The target is the transcription factor WhiB from Streptosporangiaceae. The site in question combines a group of strands, one face of a helix and a proline-rich loop near the N-terminus, and the binder is a nanobody of 123 residues.

Target sequence: MTGLPPCPGTHLPPAKPGAEELRWIPDHGRSDRVRVLAHTCTLCRVVSYELCSAGGLHFIRRIERTRSDAVMVRETERLPAARMEPIWARLLKGNAR

Starting nanobody: QVQLVESGGGLVQPGGSLRLSCAASGRGFSDYWMNWVRQPPGKGLEWVSGINYHGNFTVYADSVEGRFTIIRDNDKKMVYLQMTSLKTEDTAVYYCAKHGRYDRRGGSYSGSEGQGTQVTVSS

Predicted complex (target, then binder):
Amino acid sequence: MTGLPPCPGTHLPPAKPGAEELRWIPDHGRSDRVRVLAHTCTLCRVVSYELCSAGGLHFIRRIERTRSDAVMVRETERLPAARMEPIWARLLKGNAR
Amino acid sequence: QVQLVESGGGLVQPGGSLRLSCAASGRGFSDYWMNWVRQPPGKGLEWVSGINYHGNFTVYADSVEGRFTIIRDNDKKMVYLQMTSLKTEDTAVYYCAKHGRYDRRGGSYSGSEGQGTQVTVSS
Repeated sequence: MTGLPPCPGTHLPPAKPGAEELRWIPDHGRSDRVRVLAHTCTLCRVVSYELCSAGGLHFIRRIERTRSDAVMVRETERLPAARMEPIWARLLKGNAR
Repeated sequence: QVQLVESGGGLVQPGGSLRLSCAASGRGFSDYWMNWVRQPPGKGLEWVSGINYHGNFTVYADSVEGRFTIIRDNDKKMVYLQMTSLKTEDTAVYYCAKHGRYDRRGGSYSGSEGQGTQVTVSS
């Protein structure tokens, strides 16, 4: 493989005008076992997103790398998959941020 | 560790159709969303479509919605991209990708290691 970035994640388009503002909650350091079901590119963007599962619920993690290499993590509320998957889709299409 | 092999690309005229295939090997295929991404000539990777682990929820980039269909078969560990009404702008190397844990040693990085399959749409 020549020249392909190692990042397998989705490269999101810029958020569109009028994109839905998601409610981001600070990460409280919960010790839940979290499975990452999908994520966006983590190499090409300062902000990346993970679609996660824990305790039978889905949520999205927003991970921002600052210029000092600090990482800021925020989460959406946790919802059943059928409720969270459309939200993930809006994020992927630039219709949420 | 999952390995992915893409196939089905080729040269096609505008308005034509192609069906891309992605064969997965290894464990955990049905635990993750699968995606198609593409790299147009001289440009970076562009996300095309995604499908959840069950195959019952799909999402498409605006540029391909209505023309492309993503399908998965978890029993055969296959993902497909049915492309119709192809345009010259669809010319790219297409890769399938598994999303997984982001860490230094694993996760979806290994899912992007296929060679890709070239799709060329030209009159």

All structures and effects described here come from computation, not from experiment. Numbering is sequential along each chain and follows no antibody scheme.

At the start, binder W33 spans the target's strands and helix, binder F57 and V59 lie along that helix, and binder H99 reaches between strand and loop. Each candidate is made from the best design so far, the parent sequence, and compared with it.

Binder Y53 rests against target L37, while binder H54 has no lasting contact. If Y53Q+H54E is made, would you expect a stronger or weaker binder? Stronger, by prediction, and this becomes the parent sequence. Q53 still meets target L37, E54 sits near the like charge of target E85, and the pose shifts, with binder H99 losing its hydrogen bond to the backbone of target H39. These contacts do not explain the gain.

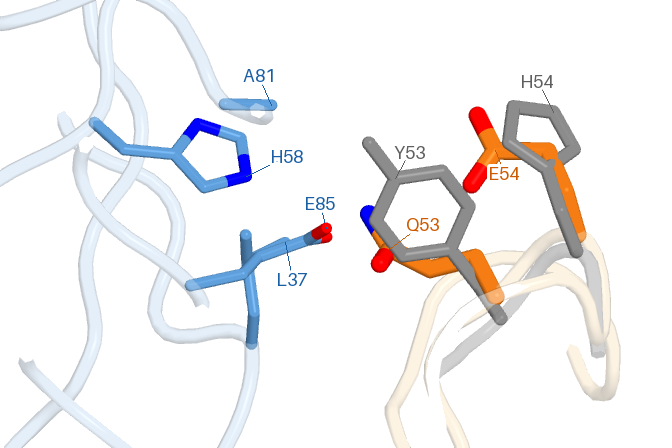
Y53Q+H54E with target L37, H58, A81 and E85, showing old side chains in gray, new ones in orange and target residues in blue. Dashes in these pictures mark polar contacts in a single prediction; the discussion ignores those that don't recur across predictions.

Binder G100 hydrogen-bonds through its backbone to target H39, and binder G107 grazes target L43. Does G100L+G107A outperform the parent sequence? No, it is predicted to underperform. L100 keeps the bond, A107 has no stable partner, and binder H99 and R101 gain contacts with target T10 and V36, respectively. The contacts leave the decline unexplained, though the loop may need the flexibility of one or both glycines.

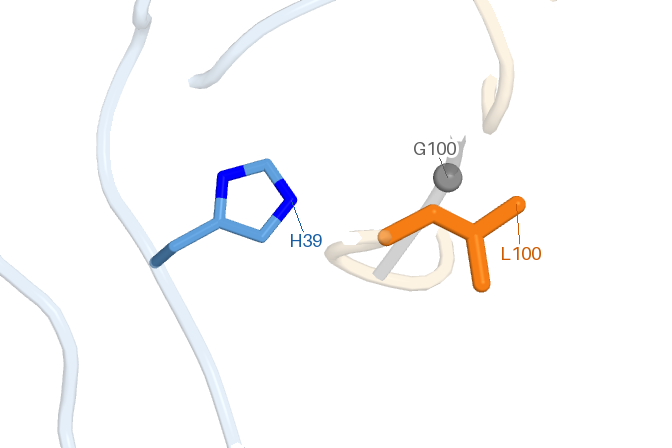
G100L beside target H39.

Binder R101 has no settled contact, and binder Y109 leans on target P8. Does R101G+Y109A bring about stronger binding? Yes, stronger binding is predicted, and both mutations are carried forward. Neither new residue holds on to the target. Removing two bulky side chains may let the loop settle more easily, but neither mutation can be credited alone.

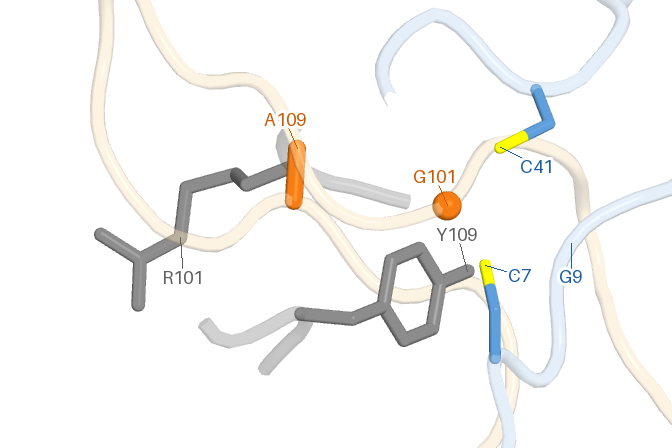
R101G+Y109A near target C7, G9 and C41, with the old binder laid onto the new pose.

Binder S110 makes no consistent contact with the target. Is S110D bad news for binding? Neither good nor bad, as modelled, so the parent sequence stays. The aspartate finds no partner either, which probably explains why its charge matters so little.

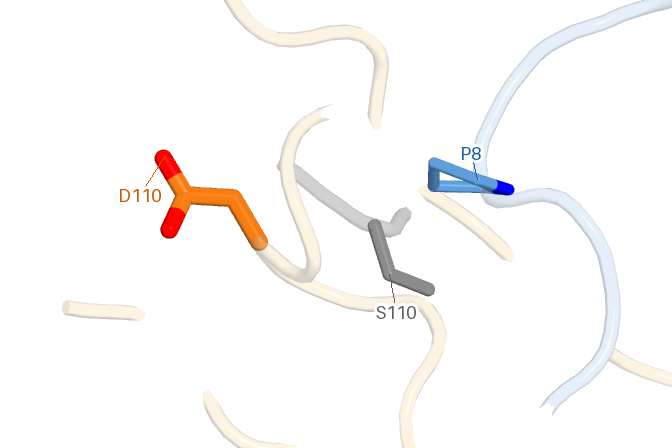
S110D with target P8.

Binder W33 shares a backbone hydrogen bond with target L37 and nestles against A38, L51, E85 and W88, while binder G100 now only brushes target H39. Would you call W33M+G100Q a stronger or weaker binder? Far weaker, by prediction. No reliable pose emerges, so there are no new contacts to read. A flexible methionine plausibly cannot replace the broad tryptophan ring, although G100Q may share the blame.

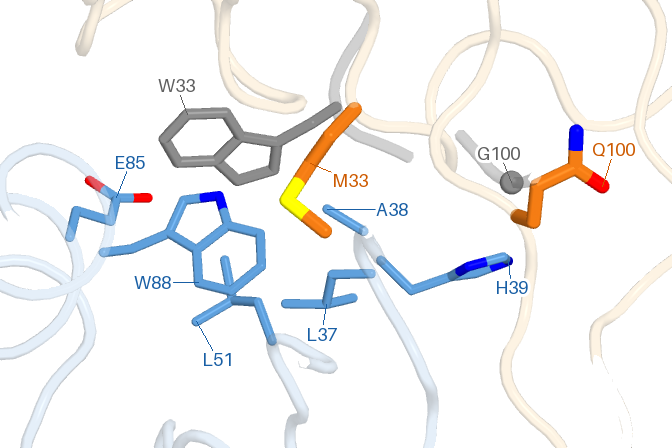
W33M+G100Q laid onto the earlier pose, with target L37, A38, H39, L51, E85 and W88.

Binder F57 covers E85, P86 and A89 on the target helix, and binder G100 lightly touches target H39. Does F57V+G100I outperform the parent sequence? No, its computed binding falls far short. The pose shifts and V57 scarcely reaches target E85, while I100 meets target L12 and L92 and bonds backbone to backbone with H39. Those additions may be too little to offset losing the aromatic ring on the helix.

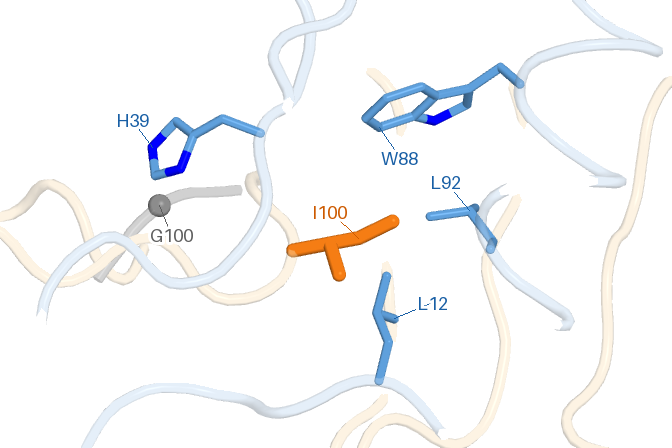
G100I with target L12, H39, W88 and L92, the old binder laid onto the new pose.

Binder Q53 lies against target L37, and binder G101 has no regular partner. Does Q53Y+G101F bring about stronger binding? No, predicted binding weakens. Y53 touches target L37 and H58, F101 rests on target P8, and binder E54 is no longer close to target E85. All of this looks favorable, so the cause is unclear; one possibility is that the loop prefers glycine at 101.

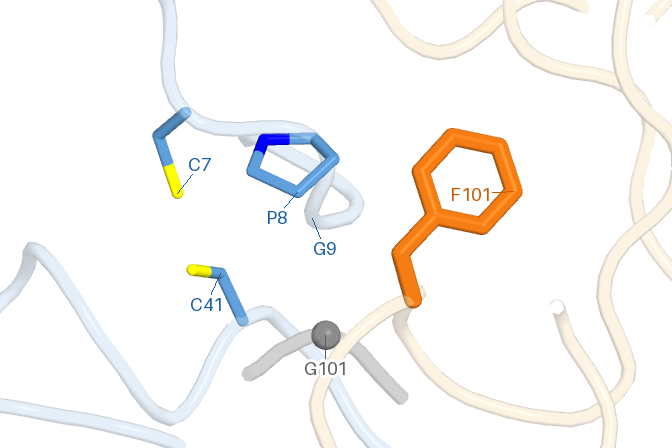
G101F with target C7, P8, G9 and C41.

Consider binder F57 again, on target E85, P86 and A89. Is F57Y, which adds just a hydroxyl, bad news for binding? Yes, very bad news in the prediction, and the candidate cannot be placed with confidence. The ring probably occupies a snug spot that has no room for an extra polar group.

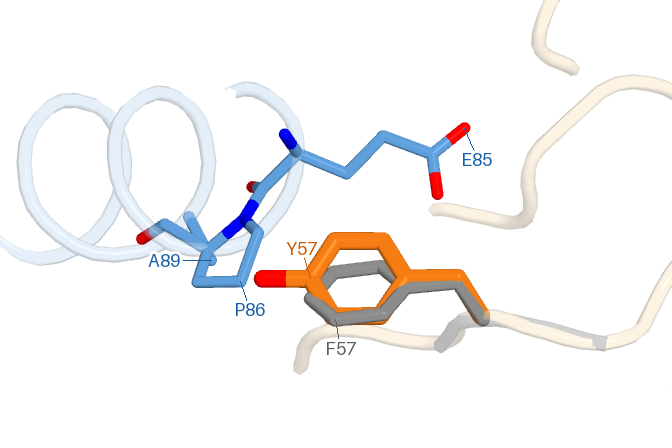
F57Y laid onto the earlier pose, with target E85, P86 and A89.

Binder V59 sits against target A89 and K93, and binder H99 against target A38 and H39. With V59Q+H99Y, would you expect a stronger or weaker binder? Much weaker, as computed, with no dependable pose. Glutamine may suit the helix less well than a compact nonpolar valine, or tyrosine may crowd the strand; this pair cannot separate the two.

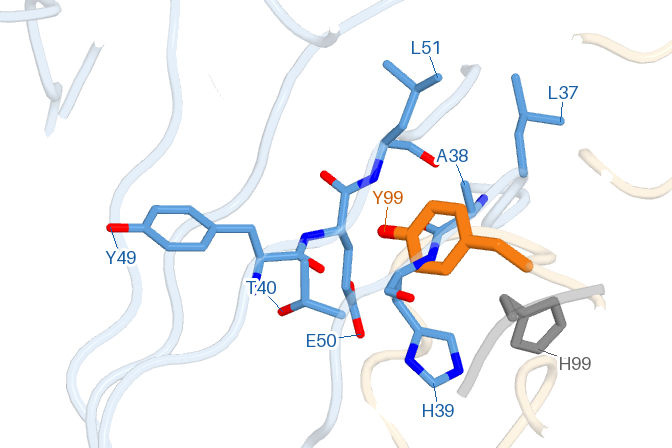
H99Y laid onto the earlier pose, with target L37, A38, H39, T40, Y49, E50 and L51.

Binder N52 touches and hydrogen-bonds to target E85, while binder G100 skims target H39. Does N52A+G100H outperform the parent sequence? No, it is expected to bind less well. A52 loses the bond and hardly meets E85, whereas H100 contacts target L12 and L92 and pairs with the backbone of H39. The pose shifts, parting binder L45 from target C7 and binder E54 from target E85. The lost asparagine bond is a plausible cost, as is replacing the glycine.

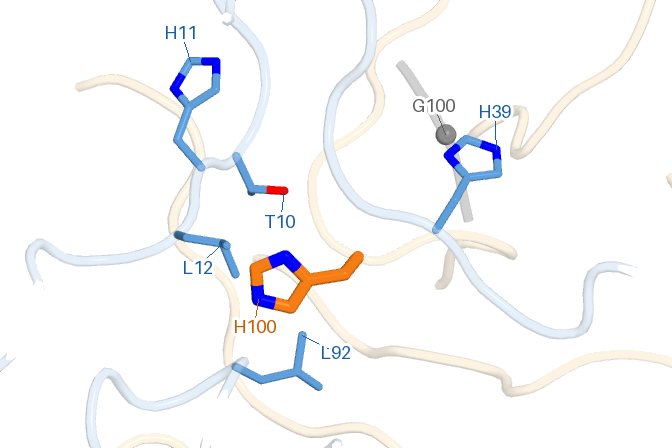
G100H with target T10, H11, L12, H39 and L92, the old binder laid onto the new pose.

Binder W33 bridges the target's strands and helix, and binder N52 bonds to target E85. Does W33M+N52R bring about stronger binding? No, modelled binding weakens sharply, and no trustworthy pose remains. Both original residues meet target E85, so changing them together probably undoes the middle of the interface, though their separate shares are unknown.

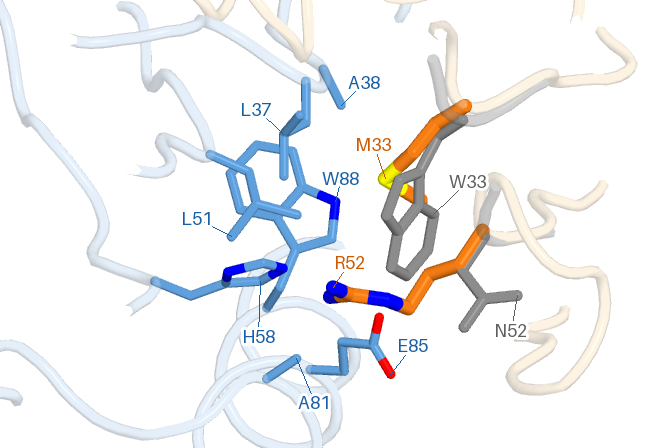
W33M+N52R laid onto the earlier pose, with target L37, A38, L51, H58, A81, E85 and W88.

Binder R104 has no persistent contact with the target. Is R104Y bad news for binding? No, it is predicted to be good news, and this candidate becomes the parent sequence. Y104 makes a backbone hydrogen bond to target E50 and lies against E50, R61, I63, V71 and V73. An aromatic ring likely suits the nonpolar part of this strand surface, whereas arginine would bring a positive charge toward target R61.

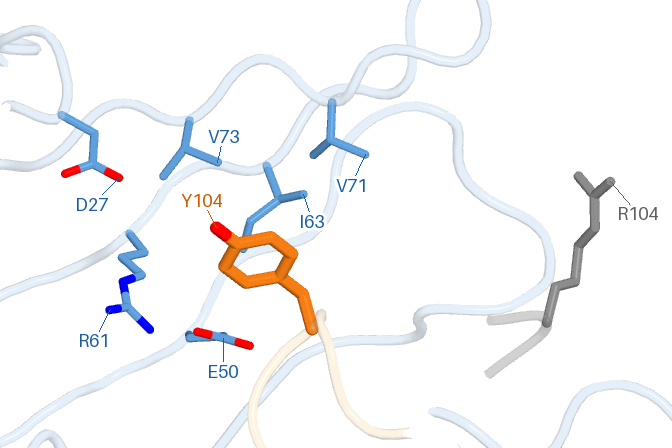
R104Y with target D27, E50, R61, I63, V71 and V73, the old binder laid onto the new pose.

Binder H99 now contacts target G9 and H39, hydrogen-bonds to T10 and pairs backbones with H39. Does H99D outperform the parent sequence? No, it underperforms in the computation. D99 keeps a bond to target T10 and touches A38, but loses G9 and H39. Aspartate seems too small to fill the space between loop and strand as histidine does.

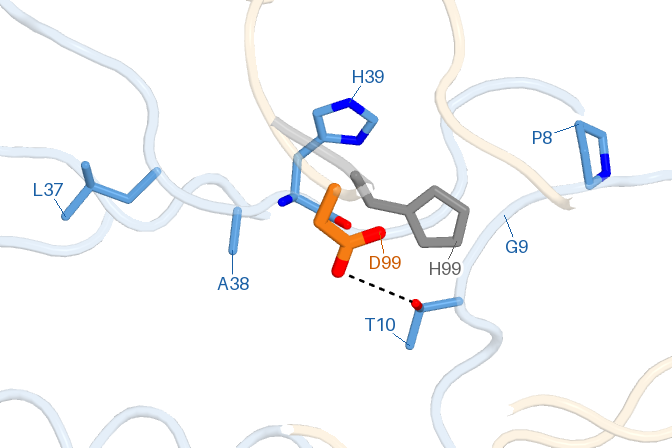
H99D with target P8, G9, T10, L37, A38 and H39.

Binder N52 still bonds to target E85, and binder G101 now shares a backbone hydrogen bond with target V36. Would N52V+G101A make a stronger or weaker binder? Far weaker, by prediction, and its placement is uncertain. Valine's side chain cannot donate a hydrogen bond, and alanine may restrict the backbone shape needed at 101. Either could account for the loss.

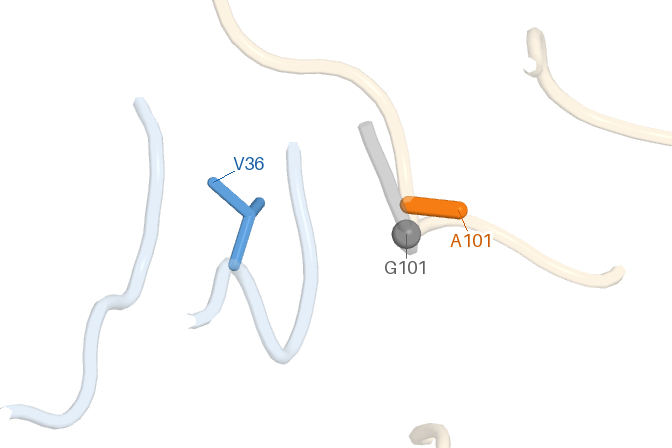
G101A beside target V36.

Binder V59 rests on target A89 and K93. Does V59K bring about stronger binding? No, computed binding becomes much weaker, without a convincing pose. The likely trouble is a long, positively charged side chain in a small nonpolar contact, right beside target K93.

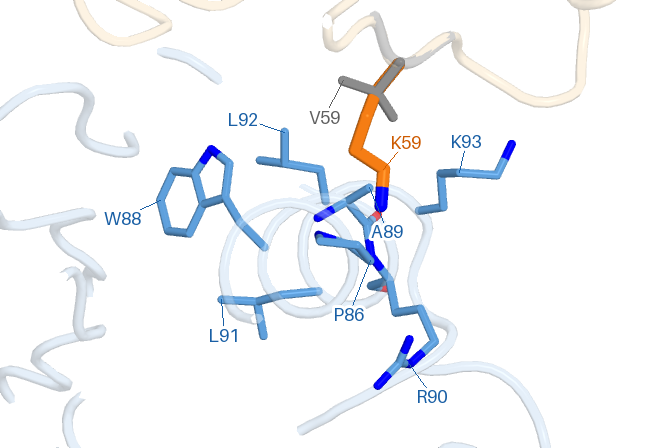
V59K laid onto the earlier pose, with target P86 and W88 through K93.

Binder D31 lies against target R35 and forms a salt bridge with it. Is D31Y bad news for binding? Neither good nor bad, the prediction says, and the parent sequence is kept. Y31 stays against R35 without the salt bridge, and binder H99 loses its hydrogen bond to target T10. Contact between the ring and the arginine may make up for those losses.

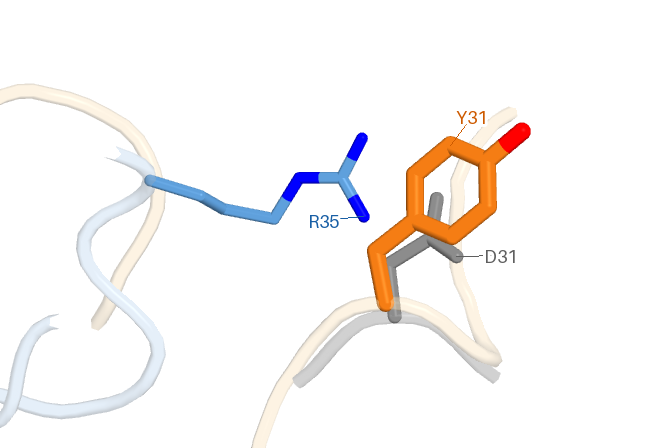
D31Y beside target R35.

The best design overall carries Y53Q+H54E+R101G+R104Y+Y109A. It is predicted to bind far better than the start, and its interface is modelled with confidence.

Final sequence: QVQLVESGGGLVQPGGSLRLSCAASGRGFSDYWMNWVRQPPGKGLEWVSGINQEGNFTVYADSVEGRFTIIRDNDKKMVYLQMTSLKTEDTAVYYCAKHGGYDYRGGSASGSEGQGTQVTVSS

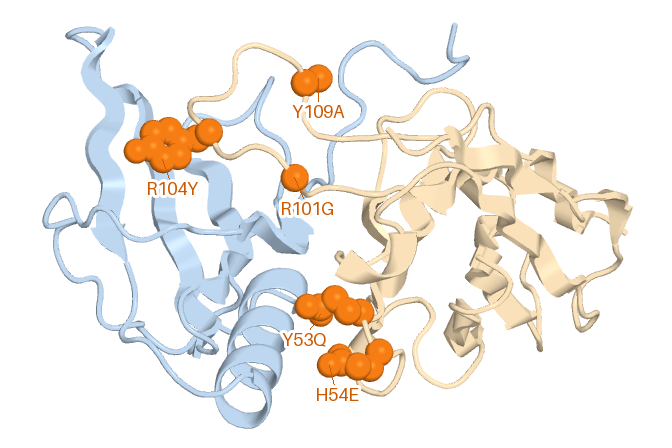
The whole final complex, with the target in pale blue, the binder in pale orange and side chains that differ from the start as orange spheres.

What, then, does this target want from a binder? Along its helix, the predictions favor phenylalanine at binder position 57 and a compact nonpolar valine at 59. On its strands, they favor tyrosine at binder 104 against target I63, V71 and V73, and histidine at binder 99 between target H39 and the N-terminal loop. Single mutations support each of these choices.

With less certainty, because the mutations come in pairs, the predictions favor the broad ring of binder W33, the hydrogen bond from binder N52 to target E85, and glycines at binder 100 and 101. Binder positions 31 and 110 tolerate the replacements tried. The things to avoid are a hydroxyl on the ring at 57, lysine at 59, aspartate at 99, and trading the central contacts or loop glycines for new contacts elsewhere.